# Recognizing a mixed helical surface on the acetyltransferase subunit ARD1

A protein surface that mixes exposed aliphatic side chains with hydroxyl, guanidinium and backbone groups sets a binder two tasks at once. It must cover the nonpolar patches closely, and it must offer partners to the polar groups that it takes out of water. The site studied here, on the N-terminal acetyltransferase complex ARD1 subunit from Hexamitinae, posed this problem to a 94-residue minibinder. Every complex described was a computed model, and every binding outcome a prediction drawn from it rather than a measurement.

Target sequence: MFSIRRFNSSDIPQMQQINLQCLPENYSLRYWLQHLVLWPECSYVAVIDNEVIGYIMGKCEDGHGHITSVAVLNDYRCMGVANRLMVHVHRAMKESWKVKHCTLHVRKSNNVAIHLYQDLCGYKEKEIDAGYFADGEDAWKMTCQFE

Starting binder: NELIEKFKEFLKEISEFVDKKKNGYKFPKEEEKEIVKEFKEKLEKILEKMESGKYDKKKIAEFLMDNADKLEPIFFNYNSPAMKIFLELIDLLQ

The predicted pose of the binder on its target:
């Protein structure tokens, strides 16, 4: 069983290690801290026995939410971790930030993540953002309407 | 108060980095010492304001955040405990 809580700065080394193992998009310390300081309610970790096994990093700017990054360690995938992380961040965006929708970018080739976002997390609107990723891969820009 | 005491602990570690020639069998480069020294001077002014009761936690956290990318590689390269204390300060400022 895993639990979910807001991340604190001491989680950053573990979050960074998960990010480096799982995703080609990597972040400086300043960028992790920016999310903690500017949007403290919008980022969470999933934890088992004091070990961080997944994270979600989100923000709210200009009246809408955005998911910056989400990753779960391979050994803990398919346990509903990412969906539960998304539920927590969506609740904070709706209740604390009063935004009406949230967007994210996902690699066009990442069918597992697209299924998760579209079919489980409510990201029903999508459009191509051509060449979005640094290596030139297109993104689906997906939107979840909160009402 | 806990925040002020942690800030003093941080300043002590920063001062030891600037003033000592030994950091785990390495000597800091002059440019690295100047970066940390400039940061230390700003921290001293912030501590004075905190002790007088004239401080804004959010602004202090943003100041620390703005310096993180410059300081992290320096403290990591010399195995300094200052980075752990830096992160603890961010949490106390929330």
């Amino acid at each position: 069983m895993f639990s979910i809580r807001r991340f604190n700065s001491s989680d950053i080394p573990q979050m960074q290690q998960i990010n480096l193992q799982c995703l080609p998009e990597n972040y400086s310390l300043r960028y992790w801290l920016q999310h903690l300081v500017l949007w403290p309610e919008c980022s969470y970790v999933a934890v088992i026995d004091n070990e961080v096994i997944g994270y979600i990093m989100g923000k709210c700017e200009d009246g809408h939410g955005h998911i910056t990054s989400v990753a779960v360690l391979n050994d803990y995938r398919c346990m509903g971790v990412a969906n539960r992380l998304m539920v927590h961040v969506h609740r904070a965006m709706k209740e604390s930030w009063k935004v009406k929708h949230c967007t994210l970018h996902v690699r066009k080739s990442n069918n597992v993540a697209i299924h998760l976002y579209q079919d489980l997390c409510g990201y029903k609107e999508k459009e191509i953002d051509a060449g979005y990723f640094a290596d030139g891969e297109d993104a689906w820009k997906m939107t979840c309407q909160f009402e | 108060n806990e925040l002020i005491e942690k800030f003093k602990e941080f300043l002590k570690e920063i001062s030891e980095f600037v003033d000592k020639k030994k950091n785990g069998y390495k000597f800091p480069k002059e440019e690295e010492k100047e970066i940390v020294k400039e940061f230390k001077e700003k921290l001293e002014k912030i501590l004075e304001k905190m002790e007088s009761g004239k401080y804004d936690k959010k602004k202090i956290a943003e100041f620390l955040m703005d310096n993180a990318d410059k300081l992290e590689p320096i403290f990591f390269n010399y195995n300094s405990p200052a980075m752990k204390i830096f992160l603890e300060l961010i949490d106390l400022l929330q």

The starting binder approached with its third and fourth helices. Helix 3 lay along target residues Ser28 to Val37, where binder Asp66 formed a salt bridge with target Arg30. Helix 4 met target Asn8, Ser9 and Leu33, and the binder's terminal Gln94 rested against target Leu36.

## Helices 3 and 4 facing Ser9, Arg30 and Leu33

Met65→Ile, in binder helix 3, was predicted to strengthen binding. Methionine had touched target Leu33 and Gln34; isoleucine kept both and added Arg30 and Val37. Elsewhere, binder Gln94 gained a hydrogen bond to the backbone of target Leu36, while helix 4 lost some contact with Asn8 and Ser9. A compact, branched side chain probably fitted this largely nonpolar stretch better than a flexible one. The variant became the running best.

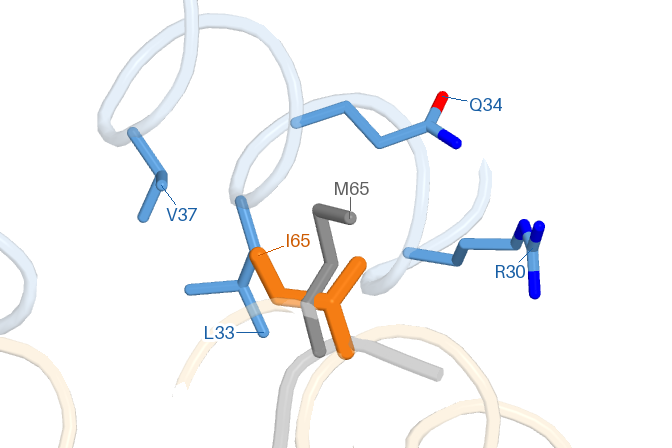
Met65→Ile beside target Arg30, Leu33, Gln34 and Val37, with the old side chain in gray, the new one in orange and target residues in blue. The close-ups each come from a single predicted structure, whose polar contacts are dashed; the discussion ignores those that don't recur across predictions.

Leu87→Ile, in helix 4, was predicted to impair binding severely. Leucine had lain against target Ser9 and hydrogen-bonded to it through its own backbone. With isoleucine, the binder could not be placed reliably on the target, so no new contacts could be read. The two residues are isomers, which suggested that the position of the branch mattered here. Leucine stayed.

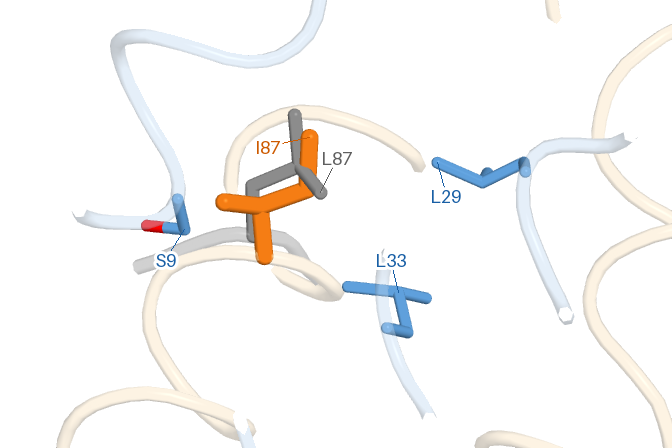
Leu87→Ile, shown with target Ser9, Leu29 and Leu33.

Asp69→Trp, in helix 3, was predicted to weaken binding greatly. In the running best, the aspartate had hydrogen-bonded to target Ser28 and to the backbone of Leu29 and Arg30, and had also leaned against Arg30. The tryptophan variant gave no dependable arrangement of the complex. A bulky indole was presumably a poor substitute for a small carboxylate among these polar groups, and the edit was dropped.

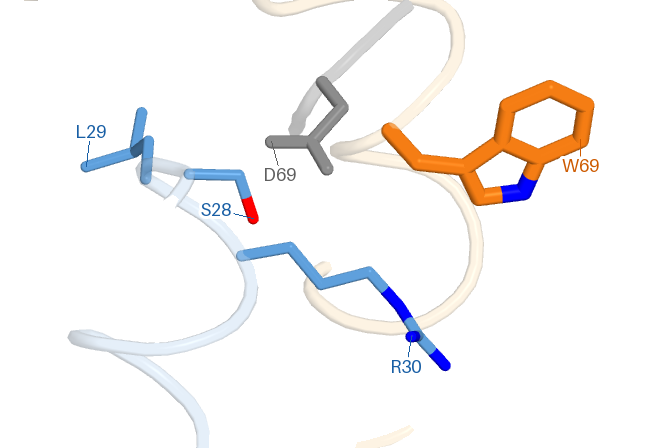
Asp69→Trp, shown with target Ser28, Leu29 and Arg30.

Asp69→Asn, at the same position, was predicted to weaken binding. Asparagine retained the hydrogen bonds to target Ser28 and the neighboring backbone but no longer rested against Arg30. Since size and hydrogen bonding were largely preserved, the likely cost was the loss of negative charge beside the arginine, a charge that tryptophan also lacked. Aspartate remained in the running best.

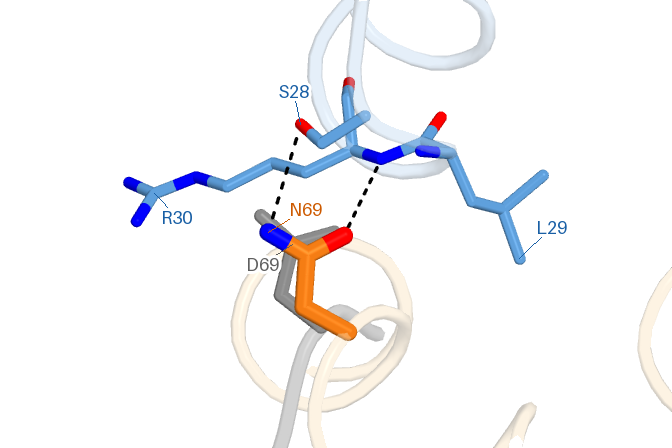
Asp69→Asn next to target Ser28, Leu29 and Arg30.

## The end of helix 4 and the rim at Leu36

Asp91→Gln, in helix 4, was predicted to improve binding. Like aspartate, glutamine hydrogen-bonded to both the side chain and backbone of target Ser9, though it no longer pressed against that residue. Binder Phe75 now reached target Leu29, and binder Tyr78 reached Ile12 and Pro13. In exchange, binder Ile65 lost its packing with Arg30 and Gln34, and Asp69 its bond to Ser28. The longer side chain may have held Ser9 while letting the binder settle toward new nonpolar contacts. This variant became the running best.

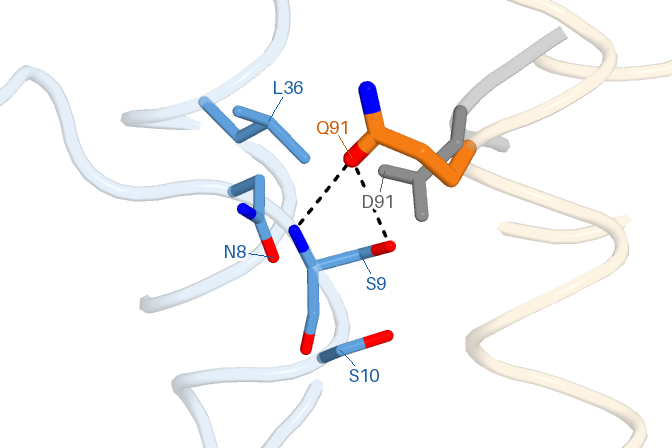
Asp91→Gln among target Asn8, Ser9, Ser10 and Leu36.

Ile90→Asn, also in helix 4, was predicted to impair binding sharply. Both side chains touched target Leu33, but the replacement set an amide against a hydrocarbon that could offer it no hydrogen bond. Although helix 3 gained contacts with target Leu29 and Arg30, binder Phe75 left Leu29, and Tyr78 lost both Ile12 and its bond to the Leu29 backbone. The position appeared to need a nonpolar residue, and isoleucine was kept.

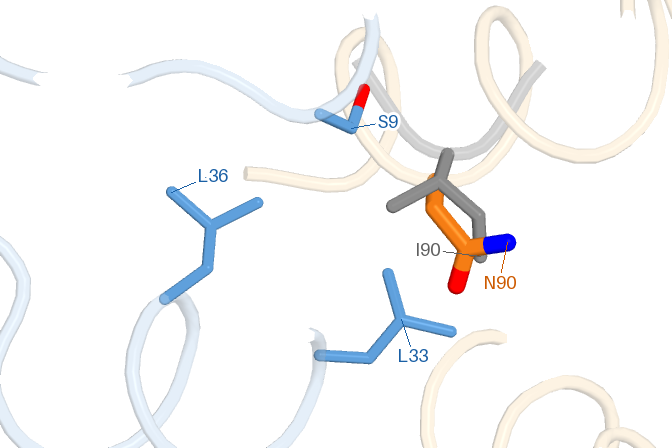
Ile90→Asn, shown with target Ser9, Leu33 and Leu36.

Glu62→Phe in helix 3 and Gln94→Val at the C terminus, made together, were predicted to strengthen binding. Glutamate had made no steady contact with the target, whereas phenylalanine covered Val37 and Leu38. At position 94, glutamine had by then been touching target Val37, and valine lay against Leu36 instead. Both edits brought hydrocarbon to an aliphatic rim, a plausible source of the gain, but their contributions could not be separated. Both passed into the running best.

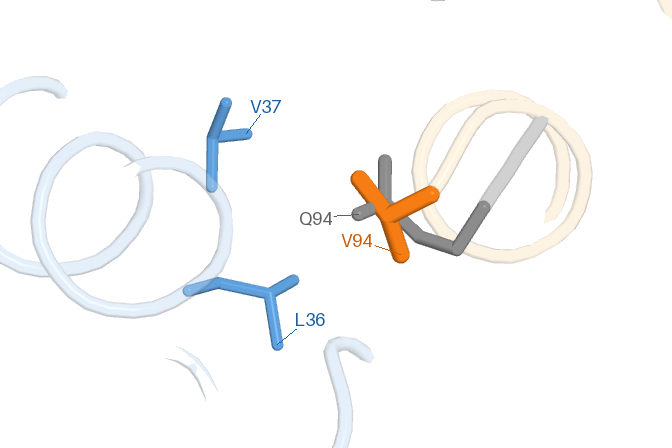
Gln94→Val beside target Leu36 and Val37.

## The central patch around Leu29 and Leu33

Ala68→Tyr, in helix 3, was predicted to weaken binding substantially. Tyrosine touched target Leu29, as alanine had, and found no additional partner. Meanwhile binder Asp66 lost its backbone hydrogen bond to target Arg30, and Tyr78 came away from Ile12 and Pro13. The ring may have acted as a wedge where a methyl group had allowed close approach. Alanine was retained.

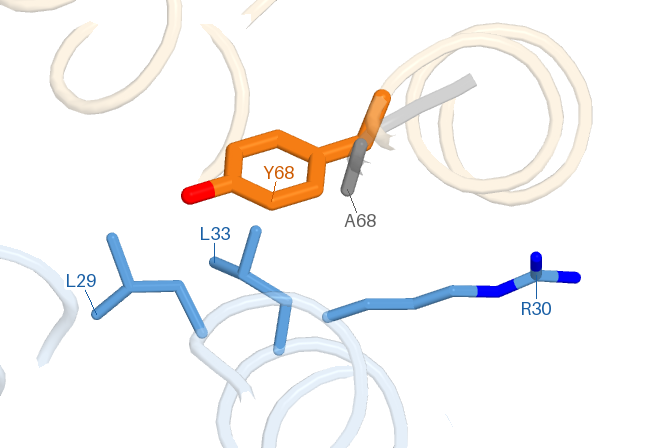
Ala68→Tyr, shown with target Leu29, Arg30 and Leu33.

Leu87→Met, in helix 4, was predicted to impair binding. Leucine at this stage touched target Ser9, Ile12 and Pro13. Methionine kept Ser9, Ile12 and the backbone hydrogen bond, but traded Pro13 for Leu29 and Leu33. Helix 3 gained contacts through Ala61 and Asp69, yet binder Asp66 lost its bond to target Arg30, and Tyr78 again left Ile12 and Pro13. As with isoleucine, nonpolar character alone seemed insufficient without leucine's shape. The running best was unchanged.

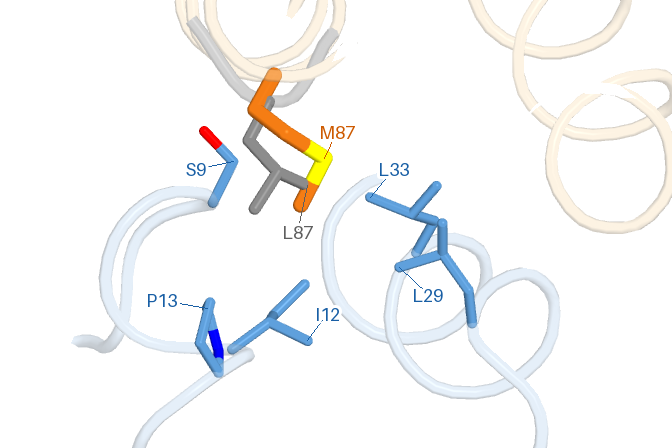
Leu87→Met among target Ser9, Ile12, Pro13, Leu29 and Leu33.

Ile65→Trp in helix 3, combined with Val94→Ile at the C terminus, was predicted to weaken binding markedly. Ile65 had touched target Leu33 and Val37 and bonded to Arg30 through its own backbone. Tryptophan touched Arg30, Leu33 and Gln34 and bonded to the Arg30 backbone, but gave up Val37. Position 94 stayed against target Leu36. Crowding by the indole was a reasonable suspicion, although neither edit was tested alone. Neither was carried forward.

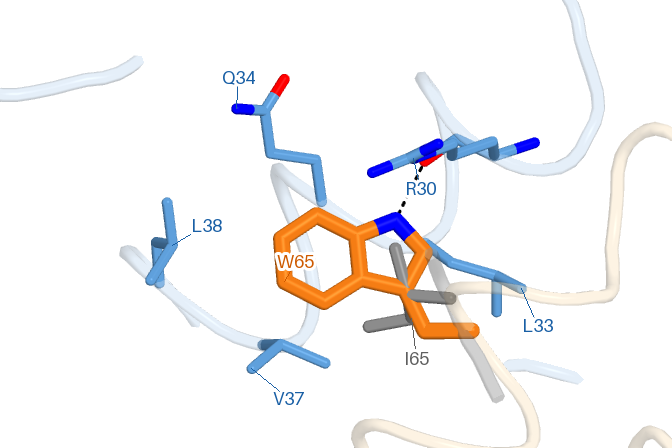
Ile65→Trp, shown with target Arg30, Leu33, Gln34, Val37 and Leu38.

Met83→Arg, in helix 4, was predicted to impair binding heavily. Methionine had rested against target Leu29; arginine left it and only grazed Pro13 and Gln16. Binder Tyr78 lost its contacts with target Ile12, Pro13 and Gln16, despite gains for binder Asp69 and Glu72 around Ser28 and Leu29. The charged group probably could not be accommodated against the leucine and displaced its neighbor in turning away. Methionine stayed.

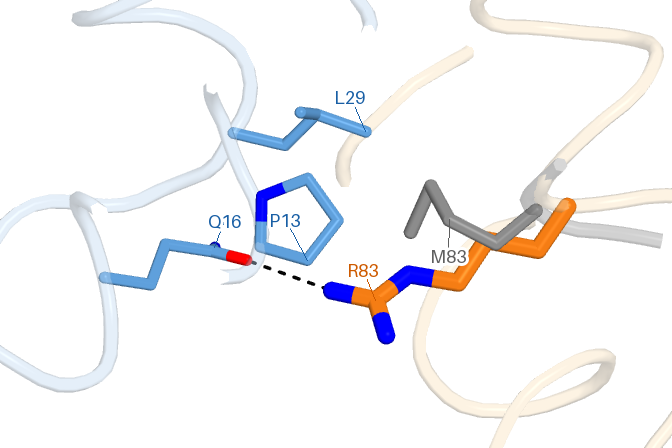
Met83→Arg near target Pro13, Gln16 and Leu29.

## The N terminus and the contacts near Leu29 and Ser9

Asn1→Asp, at the binder's N terminus, was predicted to improve binding. Neither residue made steady contact with the target. Elsewhere, binder Ala61, Ile65 and Ala68 gained contacts with target Val37, Gln34 and Arg30, respectively, while Gln91 lost one with Asn8. Aspartate can stabilize the start of a helix, but the contacts did not explain how this distant edit acted. The variant became the running best.

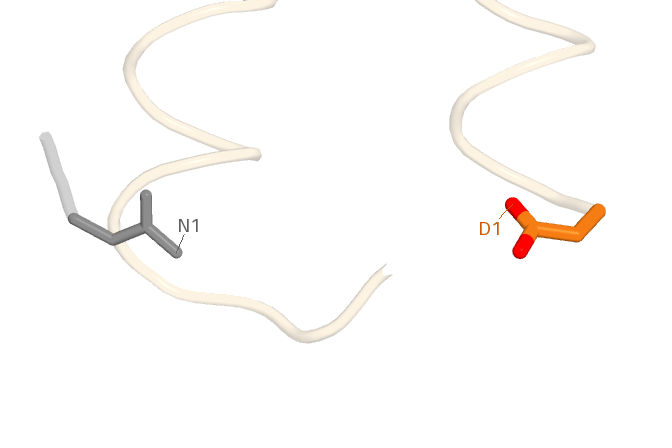
Asn1→Asp, with the old binder laid onto the new pose and no target residue close enough to be drawn.

Glu72→Asn, in helix 3, was predicted to weaken binding considerably. Glutamate had lain against target Leu29 and hydrogen-bonded to its backbone, whereas asparagine made no lasting contact. Binder Lys58, Phe62 and Phe76 found new partners, but Ile65 lost target Gln34 and Val37, and Ala68 lost Arg30. The shorter, neutral side chain apparently could not hold this part of the helix in place, so glutamate was kept.

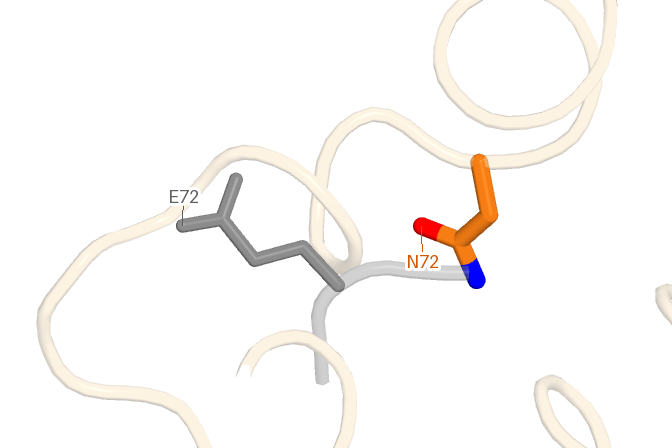
Glu72→Asn, with the old binder laid onto the new pose and no target residue near enough to appear.

Gln91→Asn, in helix 4, was predicted to impair binding severely. Glutamine had bonded to both the side chain and backbone of target Ser9; asparagine bonded to Ser9 only through its own backbone. Binder Glu72 also lost its hold on target Leu29, and Ala68 its contact with Arg30. The amide was the same but sat one methylene closer to the helix, so reach probably mattered, consistent with glutamine's earlier advantage over aspartate. Glutamine remained.

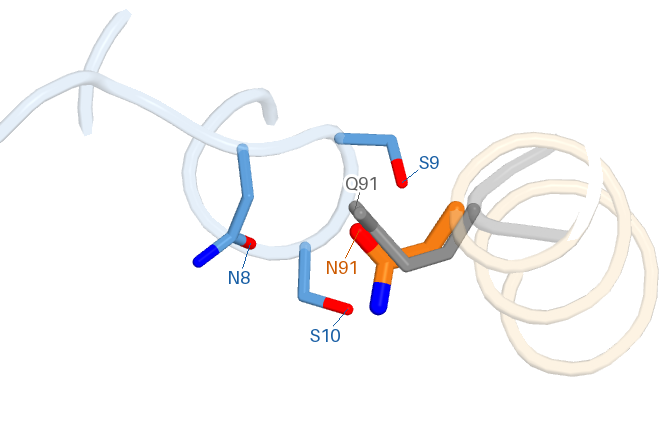
Gln91→Asn beside target Asn8, Ser9 and Ser10.

Leu87→Tyr, in helix 4, was predicted to weaken binding greatly. Tyrosine kept the backbone bond to target Ser9 and the contact with Pro13, but lay against Ser10 instead of Ser9 and Ile12. Binder Phe76 gained target Gln16 and Leu29, while Tyr78 lost Ile12, Gln16 and its bond to the Leu29 backbone. Like the other replacements here, the ring seemed unable to reproduce leucine's fit, and it was not adopted.

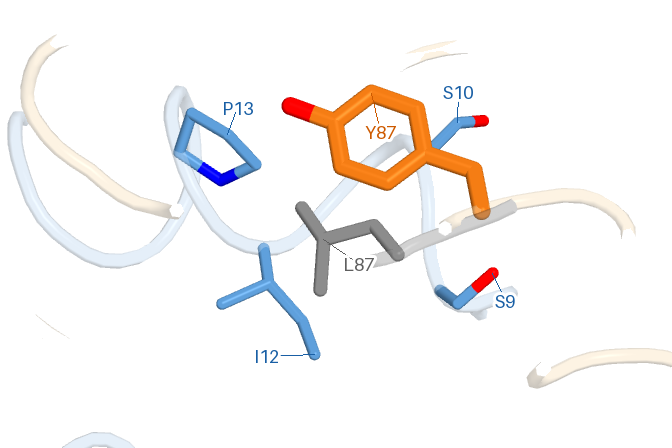
Leu87→Tyr among target Ser9, Ser10, Ile12 and Pro13.

## The assembled interface

The best design overall carried Asn1→Asp, Glu62→Phe, Met65→Ile, Asp91→Gln and Gln94→Val. It was predicted to bind far more strongly than the starting binder, and its interface was modeled with confidence.

Final binder: DELIEKFKEFLKEISEFVDKKKNGYKFPKEEEKEIVKEFKEKLEKILEKMESGKYDKKKIAFFLIDNADKLEPIFFNYNSPAMKIFLELIQLLV

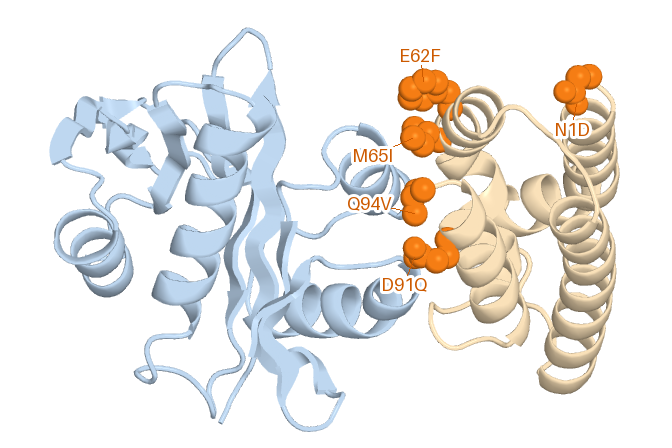
The whole final complex, with the target in pale blue, the binder in pale orange and the side chains that differ from the start as orange spheres.

## What the target asked of a binder

The predictions favored closely fitted nonpolar side chains at the center: binder Ile65, Phe86 and Ile90 over target Leu33, Phe75 and Met83 against Leu29, and Leu87 against Ser9, Ile12 and Pro13. Binder Tyr78, though never edited, spanned target Ile12, Pro13, Gln16, Leu29 and Trp32, and several variants with weaker predicted binding disturbed it. At the rim, binder Phe62 and Val94 were favored as a pair, covering target Leu38 and Leu36.

The favored polar residues had enough reach to make their hydrogen bonds: binder Glu72 to the target Leu29 backbone and Gln91 to Ser9. Aspartate was preferred at binder position 69, although it made no steady contact in the final complex.

The predictions argued against large rings at binder positions 68 and 69, and possibly 65; against polar or charged residues at 83 and 90; against shortening 72 or 91 to asparagine; and against every replacement tried for Leu87, even its own isomer.